The target was the ribonuclease P protein component from Cytophagales, or possibly one domain of it: MSQTFKKYERLCHKKVIESLFDRGNPLNKSFAVYPIRVIYQKTEKEQLAPKVLFSVSKRSFKKAVDRNLLKRRLREAYRLHKSLVSNPQLNIVFLYTPRVETSYQEIEKAMVSILQRIQ

The starting binder was an antibody Fv: VH: QVQLQQSGPRLVRPSQTLSLTCAISGDSVSSTIIEWSWIRQSPSRGLEWLGRTIYLSEWKNYYAVSVKSRITVNPDTSRNQFTLQLNSVTPEDTALYYCARFGDDREGYQLFEYWGQGTLVTVSS VL: QSALTQPASVSGSPGQSITISCTGTSSNNLEGKEVSWYQQHPDKAPKVLLYDVSFRPSGVSSRFSGSKSGNTASLTISGLQAEDQADYHCSSETDSVEDVFGGGTKLTVL

Structure prediction before any mutation:
């Protein structure tokens, strides 16, 4: 399977994103593996692959270049290991939680652990 | 810097409605995804979450089962505040009441970081 | 009857380590859930120490650490200091997504 990251894999619908951030939504599941928190839900809508969002806090990293670096690391780790998730009917948010930069190796290790647990 | 300032009466008679206000500075009550909660504390029950309001393109409210029939949490965007109303109070509702802000929108910081100063409310004849 | 069980009190001497437990119930099981810890000094609002079991916010001393095994979370305070004398509360959420707290633990520093 391709290790690319396609446009149809992007979670971008405003109301769906907001529903993932609603803790009261019974469809949501959440856990953390440092330095990542994942929030995910099953969706009834037919989709080719999981839809994912990568988030880095403006409060934690005021410079856009720093946020974009961390988002790229999250996306790259996901792209390389996304085959670990077999269910395409998932909407997923990956949140970078620390207020300090971490290495790609730490991010990748956490991503693999997260993807093995999502089902 | 986010600050929460509480106001409201400290004495309420049984069967009446307890009403408290939490004024917000350094943030907006309508900040999307941010949760605005009421929590109370008593010697016998410790900390007890009562309910929250959250803006997600529309207002949503969530209440603890123990008070769900009597509680309302109302945002007020024009005054940048939110209120607690607890109906039909009894002496069991005597407690130190806090407002608190949960989370930062899309930032993964999922905890009660900002608290009001607390308001001791006595329910007594 | 708190939703999470904590010891009512613990004590320790300066320089020692102490651990405060937080145990779920059948209706508020902690397995698979995140846990937060709050410190509360007299006449003050609670202050966060840990979230997501073991994550420390910026500005919280590394003397505070957290762990969870099954249905029990633990807060460990190493190198105990006089200013650590306070109440400590654990917190989690229920399956119905209510926020719940433990009954609180009074730490006395001898």
């Amino acid at each position: 399977m391709s290790q690319t990251f396609k446009k149809y894999e992007r979670l971008c619908h405003k109301k769906v994103i907001e529903s993932l951030f609603d803790r009261g939504n019974p469809l949501n599941k959440s856990f953390a593996v440092y330095p990542i928190r994942v929030i995910y839900q099953k969706t009834e809508k037919e989709q080719l692959a999981p839809k994912v969002l990568f988030s880095v806090s403006k409060r934690s990293f005021k410079k856009a270049v720093d946020r974009n670096l961390l988002k790229r690391r999250l996306r790259e780790a996901y792209r390389l290991h996304k085959s670990l998730v077999s269910n395409p009917q998932l909407n997923i948010v990956f949140l970078y939680t620390p207020r300090v930069e971490t290495s790609y190796q730490e991010i990748e290790k956490a991503m693999v652990s997260i993807l093995q647990r999502i089902q | 810097q986010v600050q929460l300032q509480q106001s409201g009466p400290r004495l309420v008679r049984p069967s009446q409605t307890l009403s408290l206000t939490c004024a917000i500075s350094g943030d907006s009550v309508s900040s999307t995804i941010i949760e605005w909660s009421w929590i109370r504390q008593s010697p016998s029950r410790g900390l007890e979450w009562l309910g929250r309001t959250i803006y997600l393109s529309e207002w949503k409210n969530y209440y603890a089962v123990s008070v769900k029939s009597r509680i309302t949490v109302n945002p007020d965007t024009s005054r940048n505040q939110f209120t607690l109303q607890l109906n039909s109070v009894t002496p069991e509702d005597t407690a130190l009441y806090y407002c608190a802000r949960f989370g930062d929108d899309r930032e993964g910081y999922q905890l009660f970081e900002y608290w009001g100063q607390g308001t001791l409310v006595t329910v007594s004849s | 009857q708190s939703a999470l069980t904590q010891p009512a009190s613990v004590s320790g001497s300066p320089g020692q380590s102490i651990t405060i437990s937080c145990t779920g119930t059948s209706s508020n099981n902690l397995e698979g859930k995140e846990v937060s810890w709050y410190q509360q000094h007299p006449d003050k609002a609670p202050k966060v120490l840990l979230y997501d079991v073991s994550f420390r916010p910026s500005g919280v001393s590394s003397r505070f650490s957290g762990s969870k095994s099954g249905n029990t979370a633990s807060l460990t305070i190493s190198g105990l200091q006089a200013e650590d004398q306070a109440d400590y509360h654990c917190s989690s959420e229920t399956d119905s997504v209510e926020d719940v707290f433990g009954g609180g633990t009074k730490l006395t520093v001898l």

Numbering is sequential along each chain. Binder residues carry the prefix VH or VL, and unprefixed residues belong to the target.

The site spanned a helix bearing E18 and F21, the adjoining loop at D22 and R23, strand residues including S30, R37 and I39, and loop residues S57 to S60 and R99. Much of it was basic. At the start, R23 formed salt bridges with VH E35, VL E93 and VL D99, while VH I33 and VH R106 lay against F21.

All structures were computed, and each reported shift in binding came from a structure prediction model's assessment of the interface, not from measurement. Every step altered the template, meaning the best design up to that point.

## Step 1: VL F55L

VL F55L was predicted to be tolerated, and the template stayed as it was. This CDR-L2 phenylalanine had rested against A32, Y34 and T97. Leucine lost only A32, suggesting that an aromatic ring was not required here.

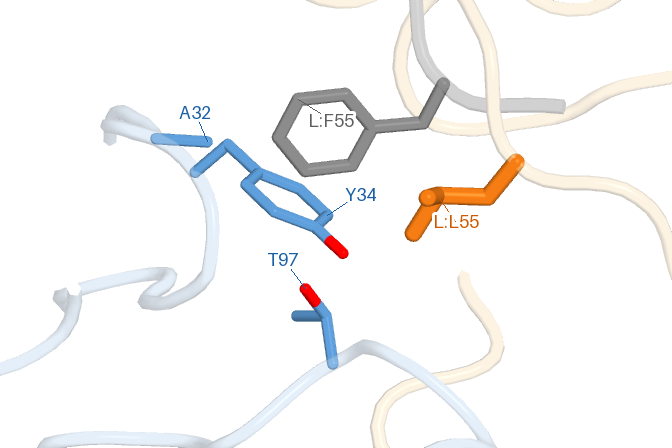
VL F55L is shown with the old side chain gray, the new one orange, and target residues A32, Y34 and T97 blue. These views use one predicted model apiece and draw its polar contacts as dashes; some don't hold up in repeat predictions, and the text doesn't count them.

## Step 2: VL Y51S

VL Y51S left predicted affinity essentially unchanged and was not kept. The framework tyrosine had only grazed T97, and serine made no persistent contact. Elsewhere, VH D104 lost its salt bridge to R59 and VH E107 its hydrogen bond to S57, without evident cost.

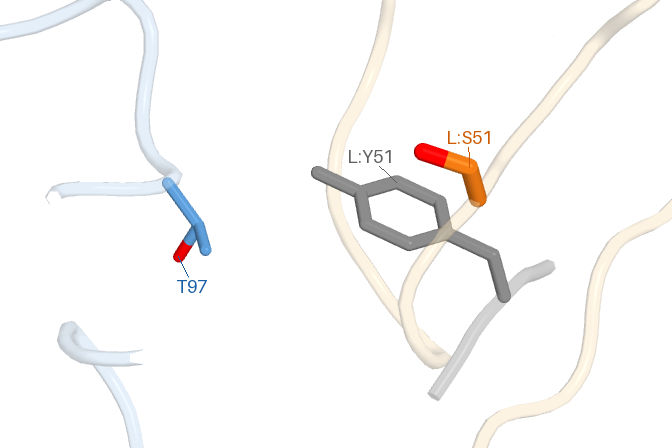
VL Y51S is shown near T97.

## Step 3: VH Q110D + VH Y114N

With VH Q110D + VH Y114N, predicted binding was weaker, and the pair was dropped. In the template's CDR-H3, the glutamine had contacted R37 and the tyrosine had hydrogen-bonded to R59. The variant could not be placed reliably on the target, so its contacts offered no explanation.

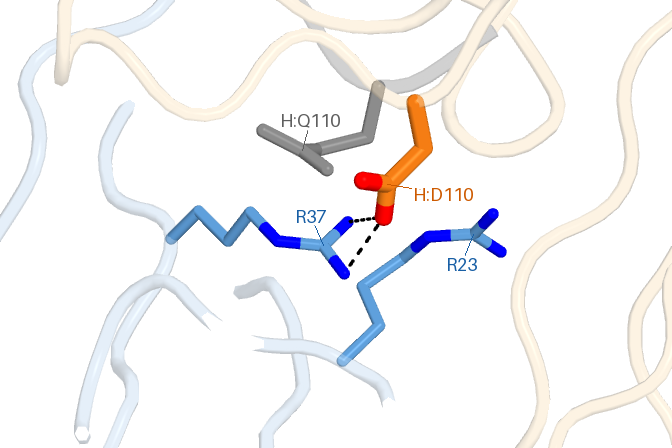
VH Q110D is shown with R23 and R37.

## Step 4: VL E34D

VL E34D was predicted to be harmless but was not adopted. The CDR-L1 glutamate had touched F31 and hydrogen-bonded to the A32 backbone. The shorter aspartate instead formed a salt bridge with R37, apparently an even exchange.

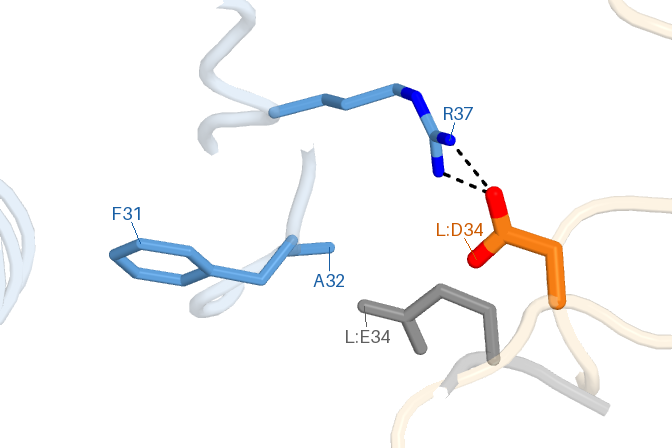
VL E34D is shown beside F31, A32 and R37.

## Step 5: VL G32A

After VL G32A, the modelled interaction was about as strong as before, and the template was retained. Neither residue at this CDR-L1 position engaged the target steadily. New hydrogen bonds from CDR-H3 to S60 and the K58 backbone brought no net benefit.

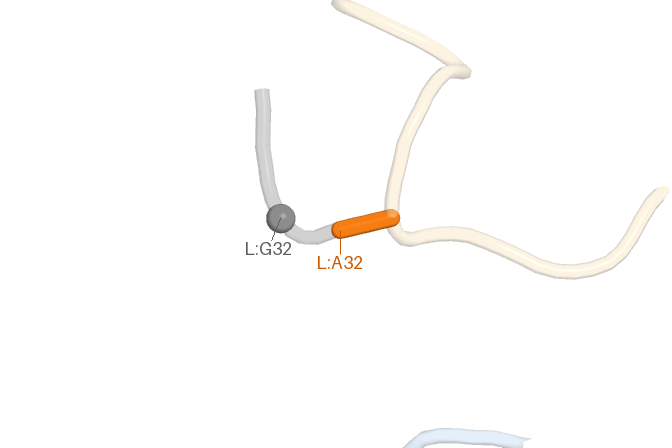
VL G32A is shown with no target residue close enough to draw.

## Step 6: VH L56F + VH R106K

VH L56F + VH R106K sharply decreased predicted affinity and was discarded. The CDR-H2 leucine had lain against E18 and D22, while the CDR-H3 arginine had contacted F21 and bonded to S55 through its own backbone. No dependable arrangement emerged for the variant. Phenylalanine may have been too bulky, or lysine may have been a poor substitute for arginine's flat guanidinium group beside F21.

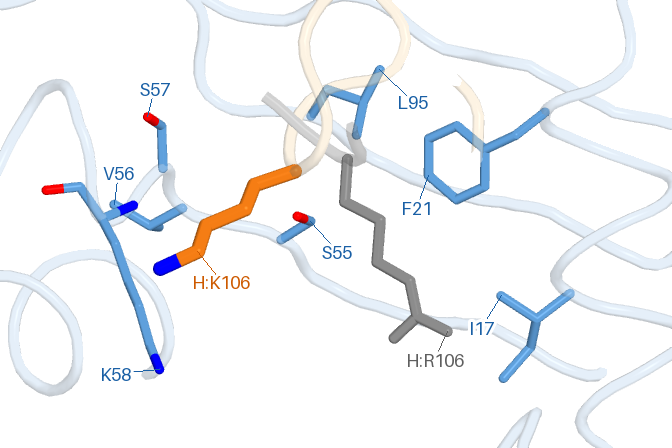
VH R106K, laid onto the earlier design's pose, is shown with neighbours including I17, F21 and S55.

## Step 7: VH I33Y + VL F55Q

VH I33Y + VL F55Q made the modelled interaction much stronger, and this variant became the template. In CDR-H1, tyrosine kept the isoleucine's contact with F21 and also reached E18. The CDR-L2 glutamine only brushed Y34 and T97 to R99.

VH T32 and VH R106 gained contacts with E18 and I17, respectively, while VH E113 lost its salt bridge to R99. Broader coverage of the helix was a plausible cause of the gain, although neither change was tested alone.

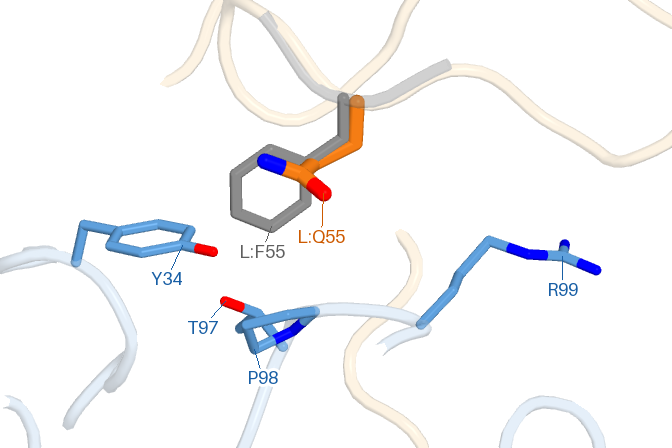
VL F55Q is shown with Y34, T97, P98 and R99, with the old binder laid onto the new pose.

## Step 8: VH R106H + VH Q110E

VH R106H + VH Q110E was predicted to be severely damaging and was rejected. Arginine had packed against I17 and F21, whereas the shorter histidine scarcely reached F21. Glutamate added a salt bridge to R37, but this seemingly could not offset the looser hold on the helix.

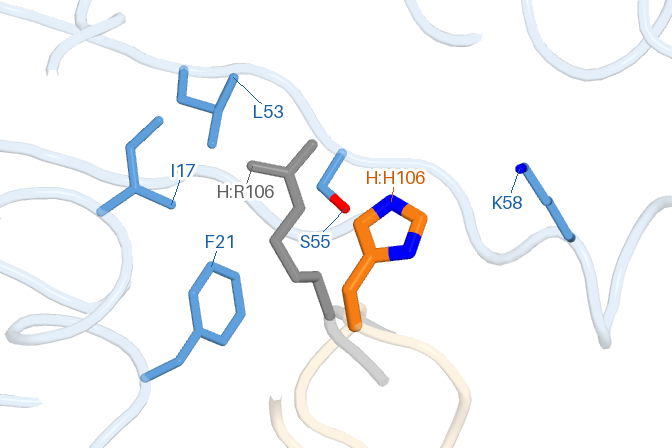
VH R106H is shown with I17, F21, L53, S55 and K58.

## Step 9: VH D105R

VH D105R increased predicted affinity and was carried forward. The CDR-H3 aspartate had made no lasting contact, but arginine reached far enough to lie against R23. VH E107 also gained a backbone hydrogen bond to S57. The added contact apparently outweighed both the like charge of nearby R37 and the loss of the salt bridge between VH D104 and R59.

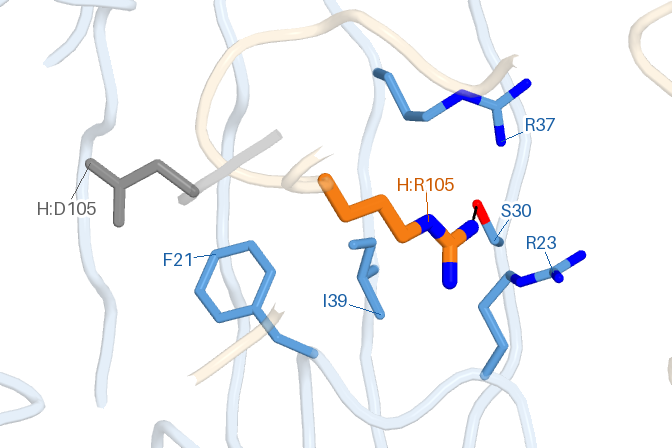
VH D105R is shown with F21, R23, S30, R37 and I39, with the old binder laid onto the new pose.

## Step 10: VH S57R + VH Q110D

VH S57R + VH Q110D had little effect on predicted binding, so the template stood. In CDR-H2, arginine replaced serine's hydrogen bond to E18 with a salt bridge and touched K15. The aspartate paired with R37, but VL E34 lost its own bridge to that residue, so one acidic partner may simply have displaced another.

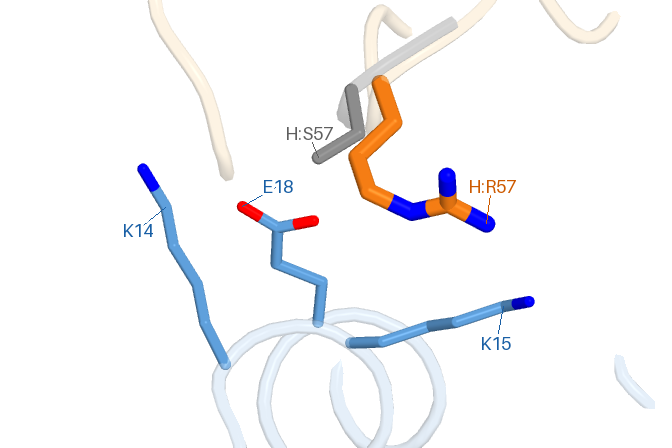
VH S57R is shown beside K14, K15 and E18.

## Step 11: VL E93Y

VL E93Y was predicted to be advantageous and entered the template. The CDR-L3 glutamate had formed a salt bridge with R23, whereas tyrosine only skimmed R23 and R37. These local contacts did not explain the gain. The effect may have been indirect, since VH R105 now met F21 and VH Y109 hydrogen-bonded to S60.

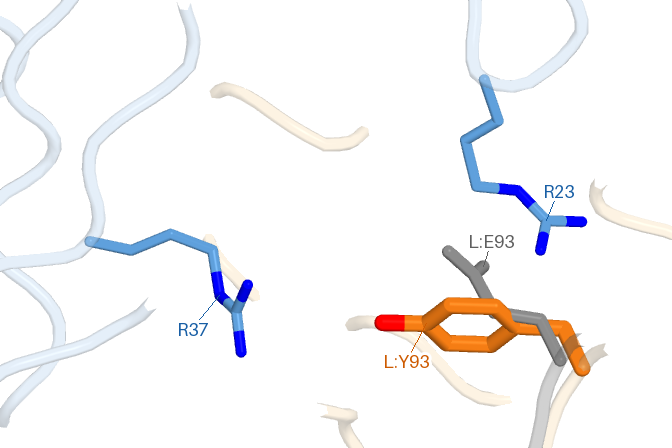
VL E93Y is shown with R23 and R37.

## Step 12: VH F102Y + VL D52S

VH F102Y + VL D52S weakened the modelled interaction and was set aside. In CDR-H3, tyrosine lay against R23 as phenylalanine had, while in CDR-L2 serine gave up the aspartate's faint contacts with R37 and T97. VH R105 lost its hold on S30 and I39, which may have mattered, but neither change could be singled out.

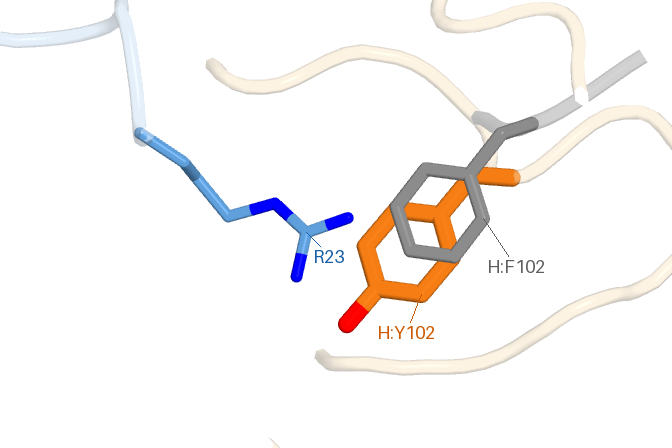
VH F102Y is shown next to R23.

## Step 13: VH Q110D

VH Q110D alone was predicted to be tolerated, with no update to the template. Glutamine's contact with R23 had been marginal, and aspartate found no stable partner. This hinted that VH Y114N had caused the loss in step 3, although the templates differed.

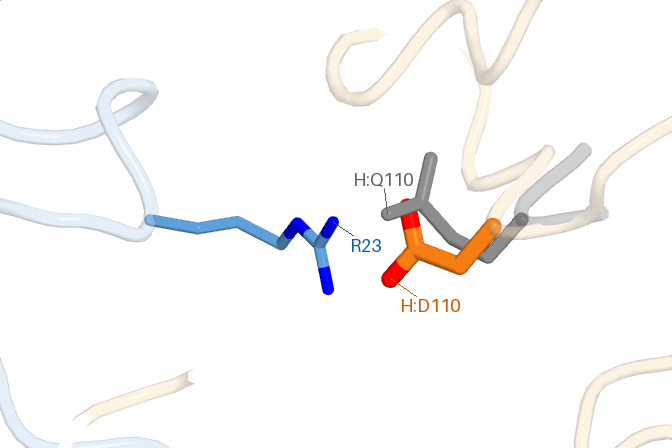
VH Q110D is shown near R23.

## Step 14: VH R106Y + VH E107G

VH R106Y + VH E107G was predicted to be harmful and was not retained. Where arginine had contacted F21, tyrosine lay along S57 to R59. Glycine lost the glutamate's hydrogen bonds to S57 and the backbone of K58 and R59, and VH R105 disengaged from F21, R23 and S30. Together, the changes probably rearranged this stretch of CDR-H3.

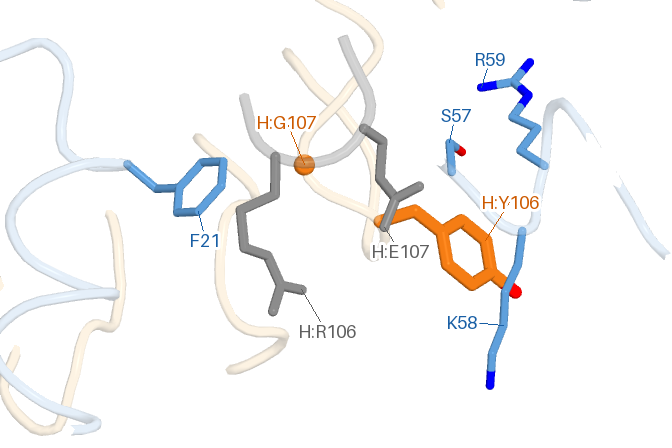
VH R106Y + VH E107G is shown with F21, S57, K58 and R59, with the old binder laid onto the new pose.

## The resulting design

The best design carried VH I33Y + VH D105R + VL F55Q + VL E93Y, and its predicted binding was far stronger than the start's: VH: QVQLQQSGPRLVRPSQTLSLTCAISGDSVSSTYIEWSWIRQSPSRGLEWLGRTIYLSEWKNYYAVSVKSRITVNPDTSRNQFTLQLNSVTPEDTALYYCARFGDRREGYQLFEYWGQGTLVTVSS VL: QSALTQPASVSGSPGQSITISCTGTSSNNLEGKEVSWYQQHPDKAPKVLLYDVSQRPSGVSSRFSGSKSGNTASLTISGLQAEDQADYHCSSYTDSVEDVFGGGTKLTVL

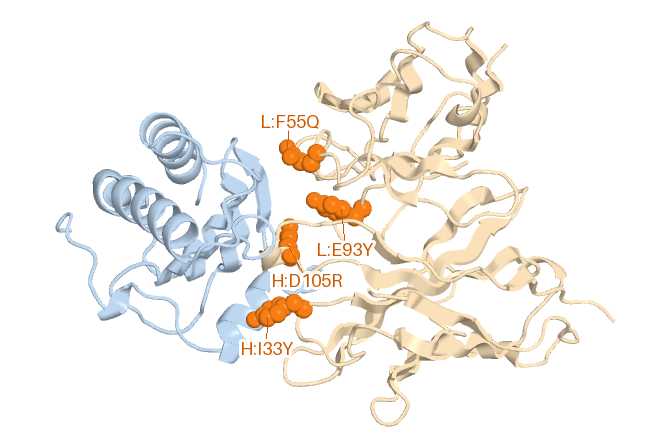
The whole complex is shown with the target pale blue, the binder pale orange, and side chains that differ from the start as orange spheres.

The predictions favored large side chains around F21: an aromatic residue at VH 33 that also covered E18, arginine at VH 106, and a long residue such as arginine at VH 105 that extended to R23, S30 and I39. The best design also held R23 with the acidic VH E35 and VL D99 and the nonpolar VH F102 and VL V97. Glutamates served at VH 107, which hydrogen-bonded to the S57 to R59 loop, and at VL 34, which paired with R37.

The predictions argued against replacing VH R106, as every such variant fared worse, although each carried a second change. They also disfavored the pairs that removed VH E107, VH Y114, or VH F102 together with VL D52. Despite the basic site, added acidic residues never accompanied a gain, and removing one was twice predicted to be helpful. Close packing around F21 and R23 appeared to count for more than additional salt bridges.